The surface this binder covers, on a STAS/SEC14 domain-containing protein from a Deltaproteobacteria bacterium, has two main parts: a helix rich in nonpolar side chains, and a neighbouring loop offering acidic groups and exposed backbone. The binder is a 67-residue miniprotein with two helices. All structures here are predicted, and every change in binding is a model's judgement of them, not a measurement.

The target sequence: MPTRFVEHKGRQIVLMDFSRLQTIEESLVHIEEARRFVAAQPKVMNLRVVVDVTDSPFDNSVIEALQRLADHDRPWVLVSATVGLTPIRTITNRLIAMKSHRKFGRFKDLGRALDWVAEQEGTPEEFPDETD

The starting binder: MEEEEFIELIEELNFAMDKVYNIFLRIERFFRRRGNRRLANLTRRTWERLDREFKRLLRKMIEEFFE

A model of the two together, with the target as the first chain:
Amino acid sequence: MPTRFVEHKGRQIVLMDFSRLQTIEESLVHIEEARRFVAAQPKVMNLRVVVDVTDSPFDNSVIEALQRLADHDRPWVLVSATVGLTPIRTITNRLIAMKSHRKFGRFKDLGRALDWVAEQEGTPEEFPDETD
Amino acid sequence: MEEEEFIELIEELNFAMDKVYNIFLRIERFFRRRGNRRLANLTRRTWERLDREFKRLLRKMIEEFFE
């Protein structure tokens, strides 16, 4: 299943594995499944989430769906990270989205993202951006 | 009006670069399926270099325009 709990360094993490998909439509289906997965959890702001879109096709519809997912999940999520977002969008979204309340770490490597979300004790003050 | 035009240009560039990324991904997959790992890897490395340069430019443009 693309969205599931994984254990990493003694922590339960929700892995939303949307990596290496063939089509935009597959991404949109998996994003909706992830929303439902999170909605089934207790709404107590304790989830550690990693979203991996590595090597998947990408367009505005996927970006907007991921943004809506992040907005939906906010009352459930303690900390989140993304892996593999397309690089130009990552830069512009960070700089322009100062008006946005979406806060997550950005990584090129899944292992780094898992490490980072596992290490947070509460809501982070700083969010890494390792997409250079 | 200038701010709106700048934002529109950045969005157009983002849209165009999404298309380029998707095509590079398809090209890499094409060669990887054919067993041509060298061209598949070169395609990925080339995209990564282009991506870094575009990031550098966009970062500077946005920072300088908005101060």
């Amino acid at each position: 299943m693309p969205t599931r709990f994984v254990e990493h360094k003694g922590r339960q993490i929700v892995l939303m594995d949307f990596s290496r998909l063939q089509t935009i439509e597959e991404s949109l289906v998996h994003i909706e499944e992830a929303r439902r997965f999170v909605a089934a959890q207790p709404k107590v702001m304790n989830l550690r989430v990693v979203v991996d879109v590595t090597d998947s096709p990408f367009d505005n519809s996927v970006i907007e769906a991921l943004q809506r997912l992040a907005d939906h999940d906010r009352p459930w999520v303690l900390v989140s990270a993304t892996v593999g977002l397309t690089p130009i969008r990552t830069i512009t979204n960070r700089l322009i989205a100062m008006k946005s309340h979406r806060k997550f770490g950005r990584f090129k490597d899944l292992g780094r993202a898992l490490d980072w979300v596992a290490e947070q004790e509460g809501t982070p003050e700083e969010f890494p951006d390792e997409t250079d | 009006m200038e701010e709106e035009e700048f934002i529109e240009l950045i969005e157009e560039l983002n849209f165009a670069m999404d298309k380029v990324y998707n095509i590079f991904l398809r090209i890499e997959r094409f060669f990887r399926r054919r067993g041509n790992r060298r061209l598949a890897n070169l395609t990925r490395r080339t995209w990564e270099r282009l991506d870094r340069e575009f990031k550098r430019l966009l970062r500077k443009m946005i920072e300088e325009f908005f101060e």

Each trial makes substitutions in the best binder so far, called the reference, and is compared with it.

What happens when we change Lys55 to Ala, removing a second-helix side chain that lies against target Pro87 and Ile91 and hydrogen-bonds to the backbone of target Thr131? The variant comes out ahead in the prediction and becomes the reference. Ala55 sits against target Pro87 and Ile88, and binder Asp51 gains a hydrogen bond to the Ile88 backbone. The smaller residue probably lets the helices settle closer.

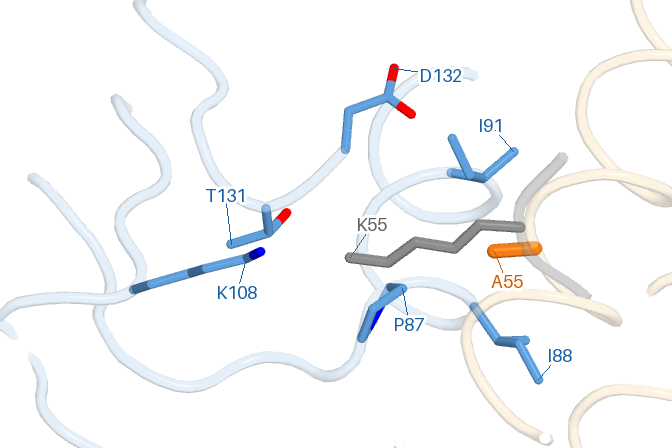
Lys55 to Ala, with the old side chain gray, the new one orange, and target residues including Pro87, Ile88, Ile91 and Thr131 blue. Here and below, any dashes link polar atoms that lie close in one sampled model; the discussion ignores those that don't recur across predictions.

How do Asn22 to Asp, Asp51 to Pro and Phe66 to Met fare together? The first two original residues hydrogen-bond to the target backbone at Phe58 and Ile88, and the third touches target Leu95. This design falls far behind in the prediction. It cannot be placed reliably on the target, so there are no new contacts to read. Proline may disrupt the second helix, though any of the three could contribute.

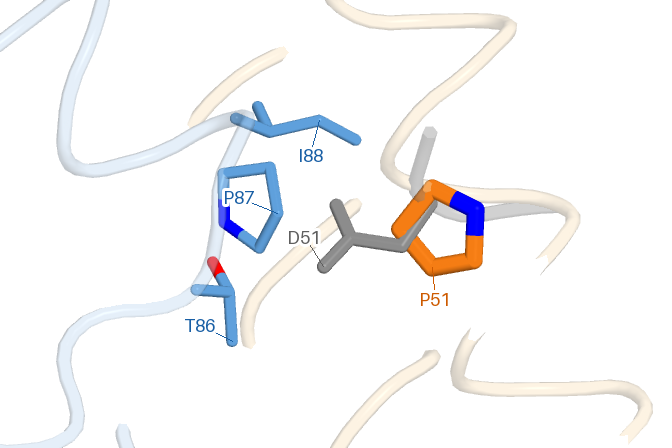
Asp51 to Pro, overlaid on the earlier pose beside target Thr86, Pro87 and Ile88.

What does Asp18 to Met do on the first helix, where the aspartate touches target Phe58 and forms a salt bridge with target Arg89? The prediction puts it ahead, and it is kept. Methionine reaches across target Phe58, Asp59, Asn60 and Ile63. This broader packing apparently outweighs the charge pair, whose partners must shed water to meet.

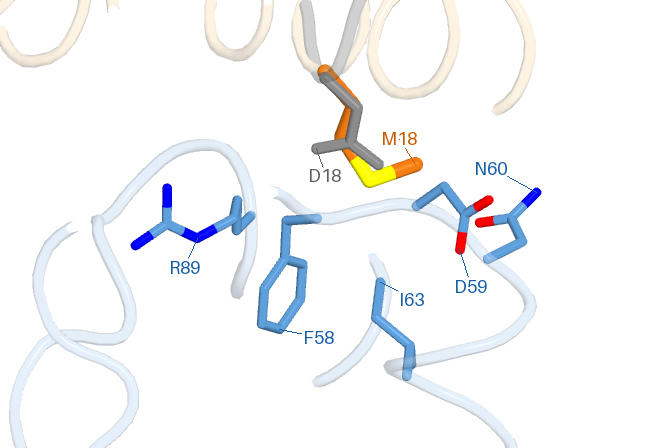
Asp18 to Met among target Phe58, Asp59, Asn60, Ile63 and Arg89.

And Glu11 to Leu, at a first-helix position with no lasting target contact? It comes out behind in the prediction and is dropped. Leucine only grazes target Thr92 and Ile96, and although contacts form elsewhere, binder Met18 loses target Phe58. Perhaps too little of the leucine is buried to pay for replacing a well-hydrated charge.

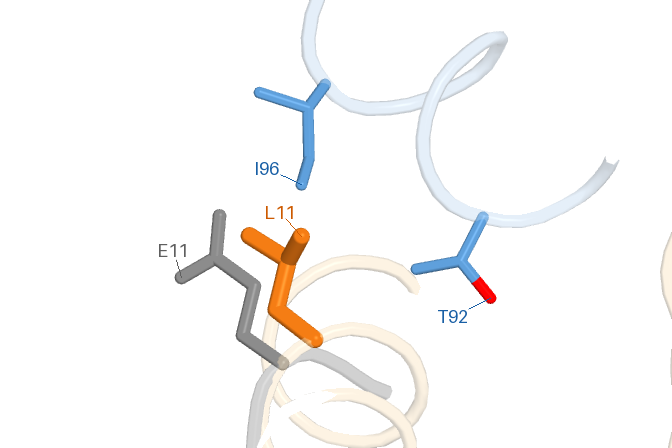
Glu11 to Leu near target Thr92 and Ile96.

Does shape matter when we change Leu58 to Ile, where the second helix rests on target Ile91? The two designs come out level in the prediction, so the reference stays. Isoleucine brushes target Ile88 and Ile91, suggesting that either branching pattern fits.

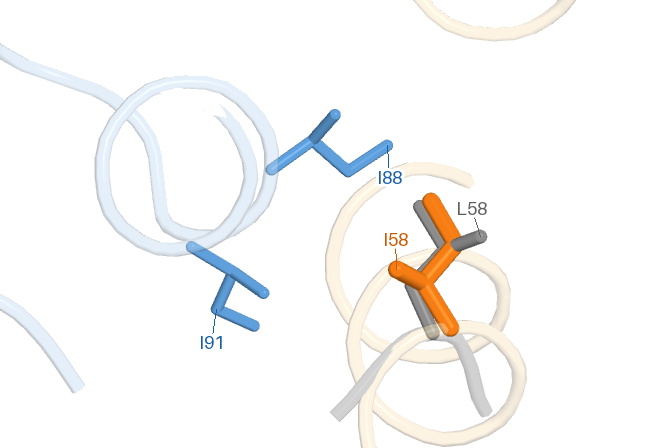
Leu58 to Ile beside target Ile88 and Ile91.

What if Glu11 to Leu and Leu58 to Ile are combined with Asn14 to Thr and Leu42 to Arg? Binder Asn14 hydrogen-bonds to target Thr92, Leu58 touches target Ile91, and the other two have no steady partner. The combination moves ahead in the prediction, and all four carry forward. Thr14 keeps the hydrogen bond and adds packing against target Ile88, Leu11 rests on target Thr92 and Leu95, and binder Phe15 joins the interface. Ile58 meets target Ile91, while Arg42 stays clear. Since Leu11 alone lost ground, its value may depend on its neighbours, but no single substitution can take the credit.

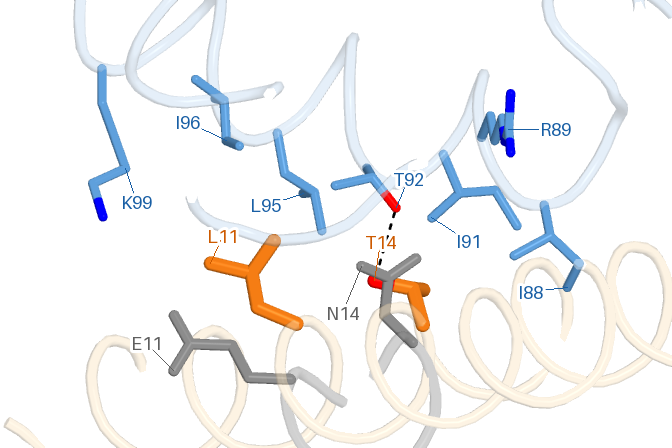
Asn14 to Thr and Glu11 to Leu, with target residues including Ile88, Thr92, Leu95 and Ile96.

What should we expect from Met17 to Ile, which faces target Ile88, together with Glu67 to Gln at the binder's free end? The pair comes out ahead in the prediction and enters the reference. Ile17 still touches target Ile88 and Gln67 has no steady partner, so the contacts do not explain the gain.

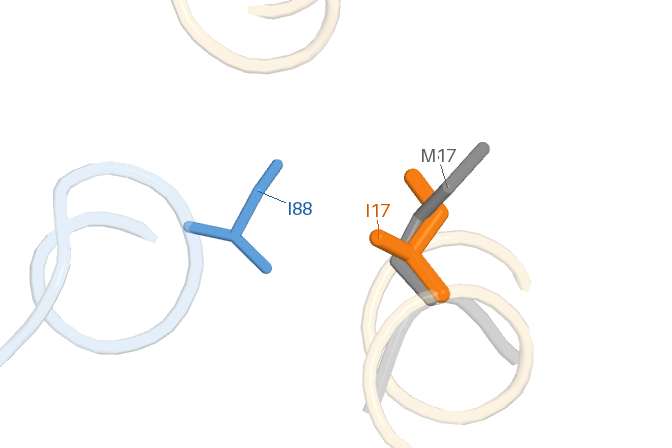
Met17 to Ile beside target Ile88.

Binder Leu11 now lies against target Thr92, Leu95 and Ile96, and binder Arg44 forms a salt bridge with target Asp55, so what follows from Leu11 to Ser with Arg44 to His? The prediction leaves this variant far behind. Serine only skims target Leu95, and histidine scarcely reaches target Asp55. Lost nonpolar packing and the lost charge pair are both plausible causes.

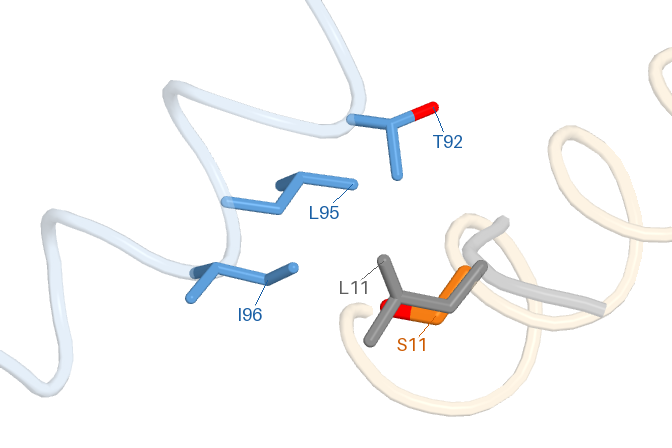
Leu11 to Ser near target Thr92, Leu95 and Ile96.

How about Phe15 to Asp, replacing a first-helix ring that touches target Asn60, Ile63 and Thr92? It finishes level in the prediction and is not adopted. Asp15 hydrogen-bonds to the backbone of target Asn60, which also bonds to the backbone of binder Leu11. These gains may be offset by losing the ring and placing a negative charge near target Asp59.

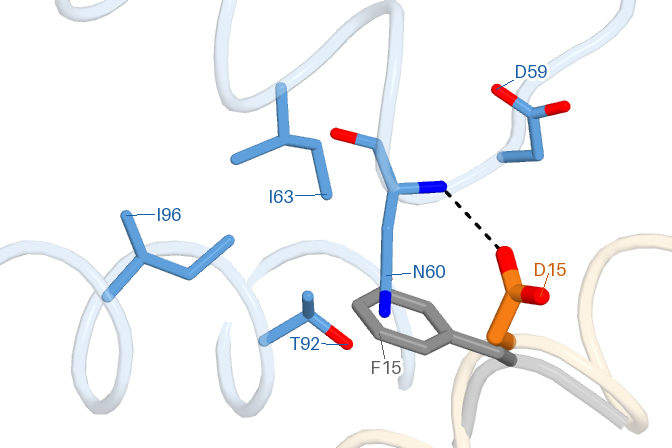
Phe15 to Asp, with target residues including Asp59, Asn60 and Ile63.

Where do Thr14 to Ile, Arg44 to Ala and Ala55 to Gly take us? The threonine hydrogen-bonds to target Thr92, the arginine pairs with target Asp55, and the alanine meets target Pro87 and Ile88. The design lands far behind in the prediction. Ile14 touches target Thr92 without the hydrogen bond, the salt bridge disappears, and glycine, a poor helix former, makes only faint contact. Both trials that remove Arg44 fare badly, which suggests it matters, although neither isolates it.

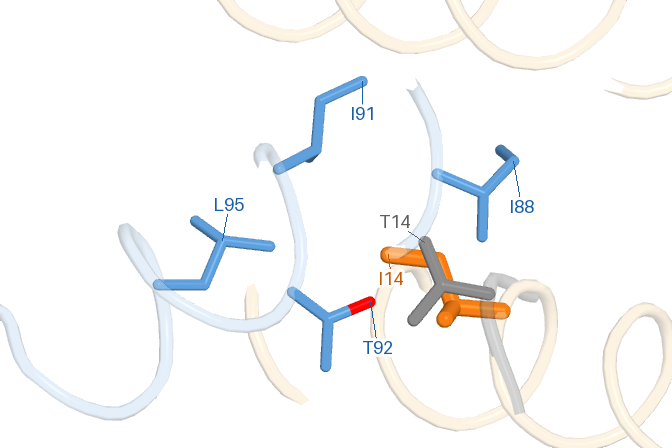
Thr14 to Ile beside target Ile88, Ile91, Thr92 and Leu95.

What happens if Phe15 to Asp, again removing the ring from target Asn60, Ile63 and Thr92, comes with Glu12 to Arg and Val20 to Thr, both outside the interface? This set comes out ahead in the prediction and becomes the reference. The hydrogen bonds to target Asn60 reappear, while Arg12 and Thr20 make no lasting target contact. Asp15 alone was neutral, so its companions seem to contribute, in a way the contacts do not reveal.

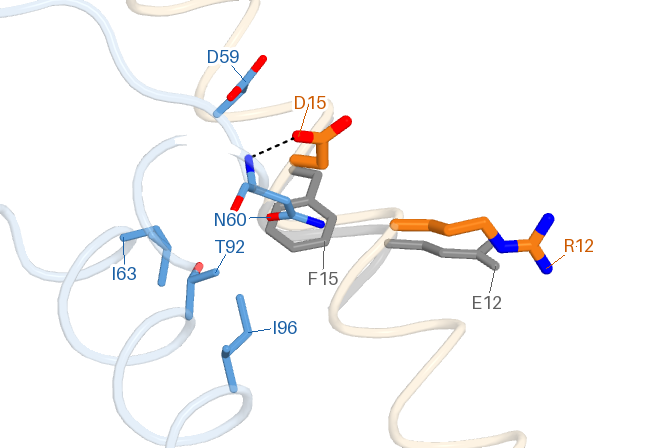
Phe15 to Asp and Glu12 to Arg, with target residues including Asp59, Asn60 and Ile63.

How does the first helix take Ile10 to Leu and Ile17 to Phe, at positions touching target Leu95 and Ile88 respectively? The variant drops behind in the prediction. Both new residues keep those partners, but binder Arg59 now lies near the like charge of target Arg94. The bulkier ring might shift the fit, though the cause is uncertain.

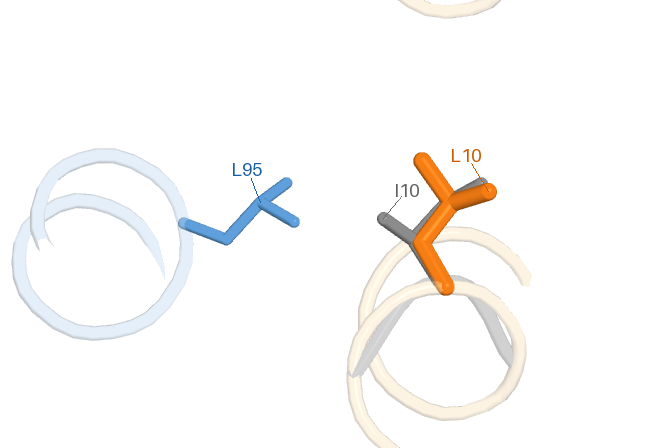
Ile10 to Leu beside target Leu95, with the old binder overlaid on the new pose.

What about Phe54 to Met, where a second-helix ring leans on target Ile88? The prediction has it level with the reference, which stays. Methionine makes only light contact with that isoleucine, binder Asp51 loses its bond to target Thr86, and Leu11 regains target Thr92. The changes may roughly cancel.

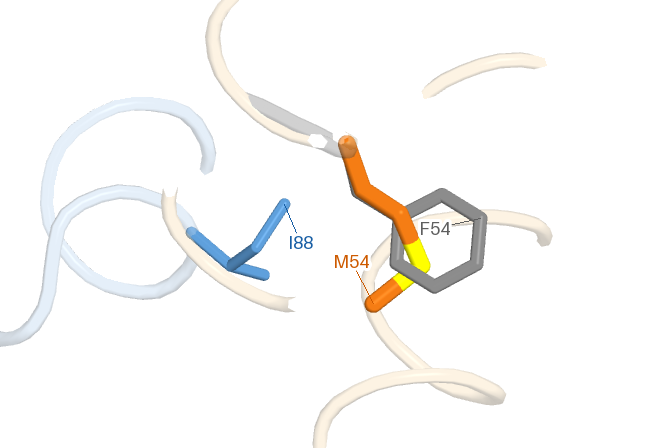
Phe54 to Met beside target Ile88.

Does Ile27 to Leu, at a first-helix site with no steady target contact, change the picture? It comes out neither ahead nor behind in the prediction and is set aside. Leucine also stays off the target, and presumably serves the fold about equally well.

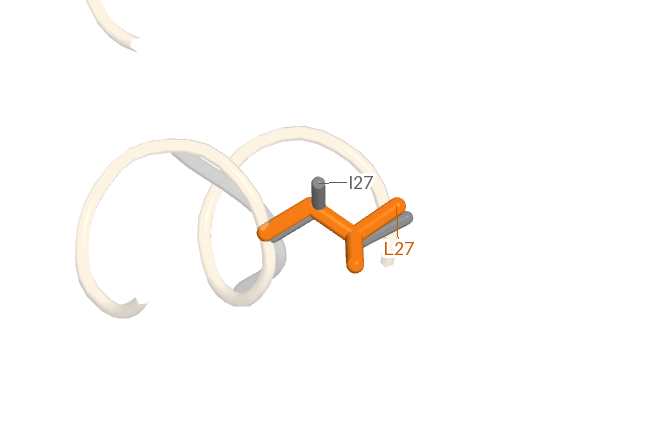
Ile27 to Leu, with no target residue near enough to draw.

What do Lys19 to Met, Arg29 to His, Asp51 to His and Arg59 to Tyr do together? On the target, the original residues respectively touch Asp59, hydrogen-bond to the backbones of Leu21 and Asp55, hydrogen-bond to Thr86 and Ile88, and rest on Ile91. The result is far behind in the prediction. His51 preserves its position's bonds and Tyr59 adds one to target Arg94, but Met19 makes only glancing contact and His29 loses hold of the target. Losing the long reach of Arg29 is a likely, though unproven, cause.

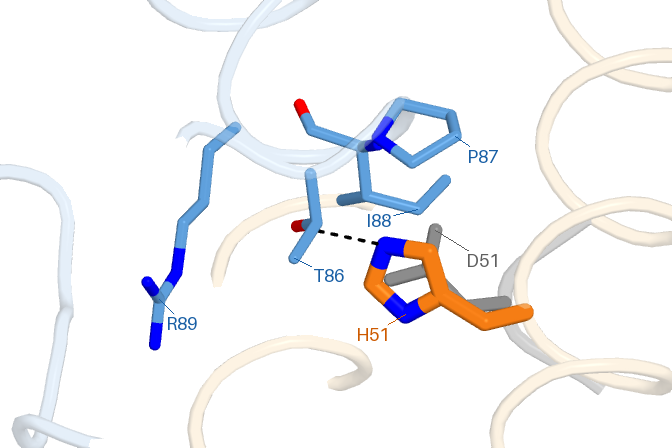
Asp51 to His beside target Thr86, Pro87, Ile88 and Arg89.

And how do Ile10 to Trp, Ile17 to Leu, Lys19 to Val and Asn22 to Ile fare? The first three original residues touch target Leu95, Ile88 and Asp59, and the asparagine bonds to the backbone of target Phe58. The prediction places this design far behind. Trp10 and Val19 lose their contacts, Leu17 keeps its own, and Ile22 lies against target Ile24, Pro57 and Phe58 without the hydrogen bond. Binder Thr14 also loses its bond to target Thr92. The added nonpolar contact apparently cannot cover these combined losses.

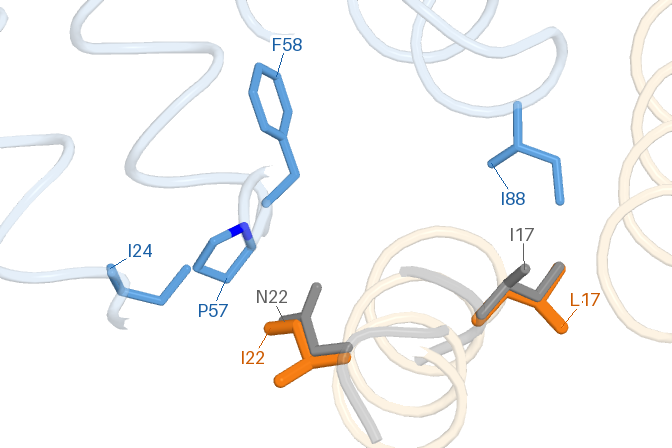
Asn22 to Ile and Ile17 to Leu, with target Ile24, Pro57, Phe58 and Ile88.

The best design overall is the reference formed when Arg12, Asp15 and Thr20 were added. It also carries Leu11, Thr14, Ile17, Met18, Arg42, Ala55, Ile58 and Gln67, and comes out far ahead of the start in the prediction, with a confidently modelled interface.

Its sequence: MEEEEFIELILRLTDAIMKTYNIFLRIERFFRRRGNRRLANRTRRTWERLDREFARLIRKMIEEFFQ

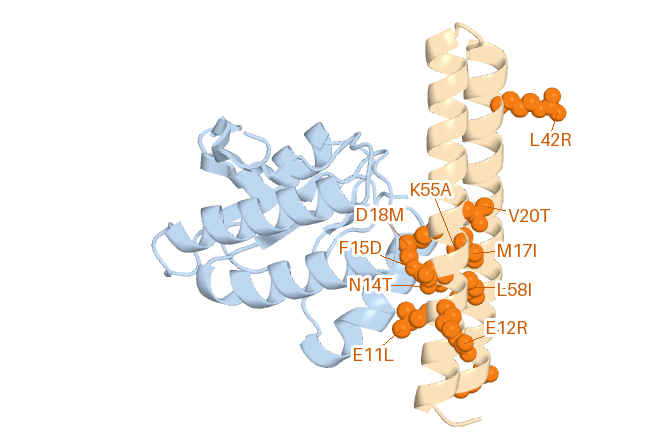
The final complex, with the target pale blue, the binder pale orange, and side chains that differ from the start as orange spheres.

What, then, does this target want? Along its helix from Pro87 to Ile96, the predictions favor nonpolar binder side chains at positions 10, 17, 54, 58 and 62, with leucine at 11 favored only in combination. The clearest single lessons are a small alanine at binder position 55 and a flexible, nonpolar methionine at 18, reaching toward target Phe58 and Ile63.

Around that packing, the predictions favor keeping polar anchors: binder Thr14 to target Thr92, Asn22 and Arg29 to the backbone of the target's loops, Arg44 to target Asp55, and Asp51 to target Thr86 and Ile88. They tolerate methionine at binder position 54, leucine or isoleucine at 58, and phenylalanine or aspartate at 15. They disfavor designs that shorten the anchoring arginines, trade the hydrogen bonds at 14 and 22 for nonpolar bulk, or put proline or glycine into the second helix, though each of those warnings rests on substitutions made in groups.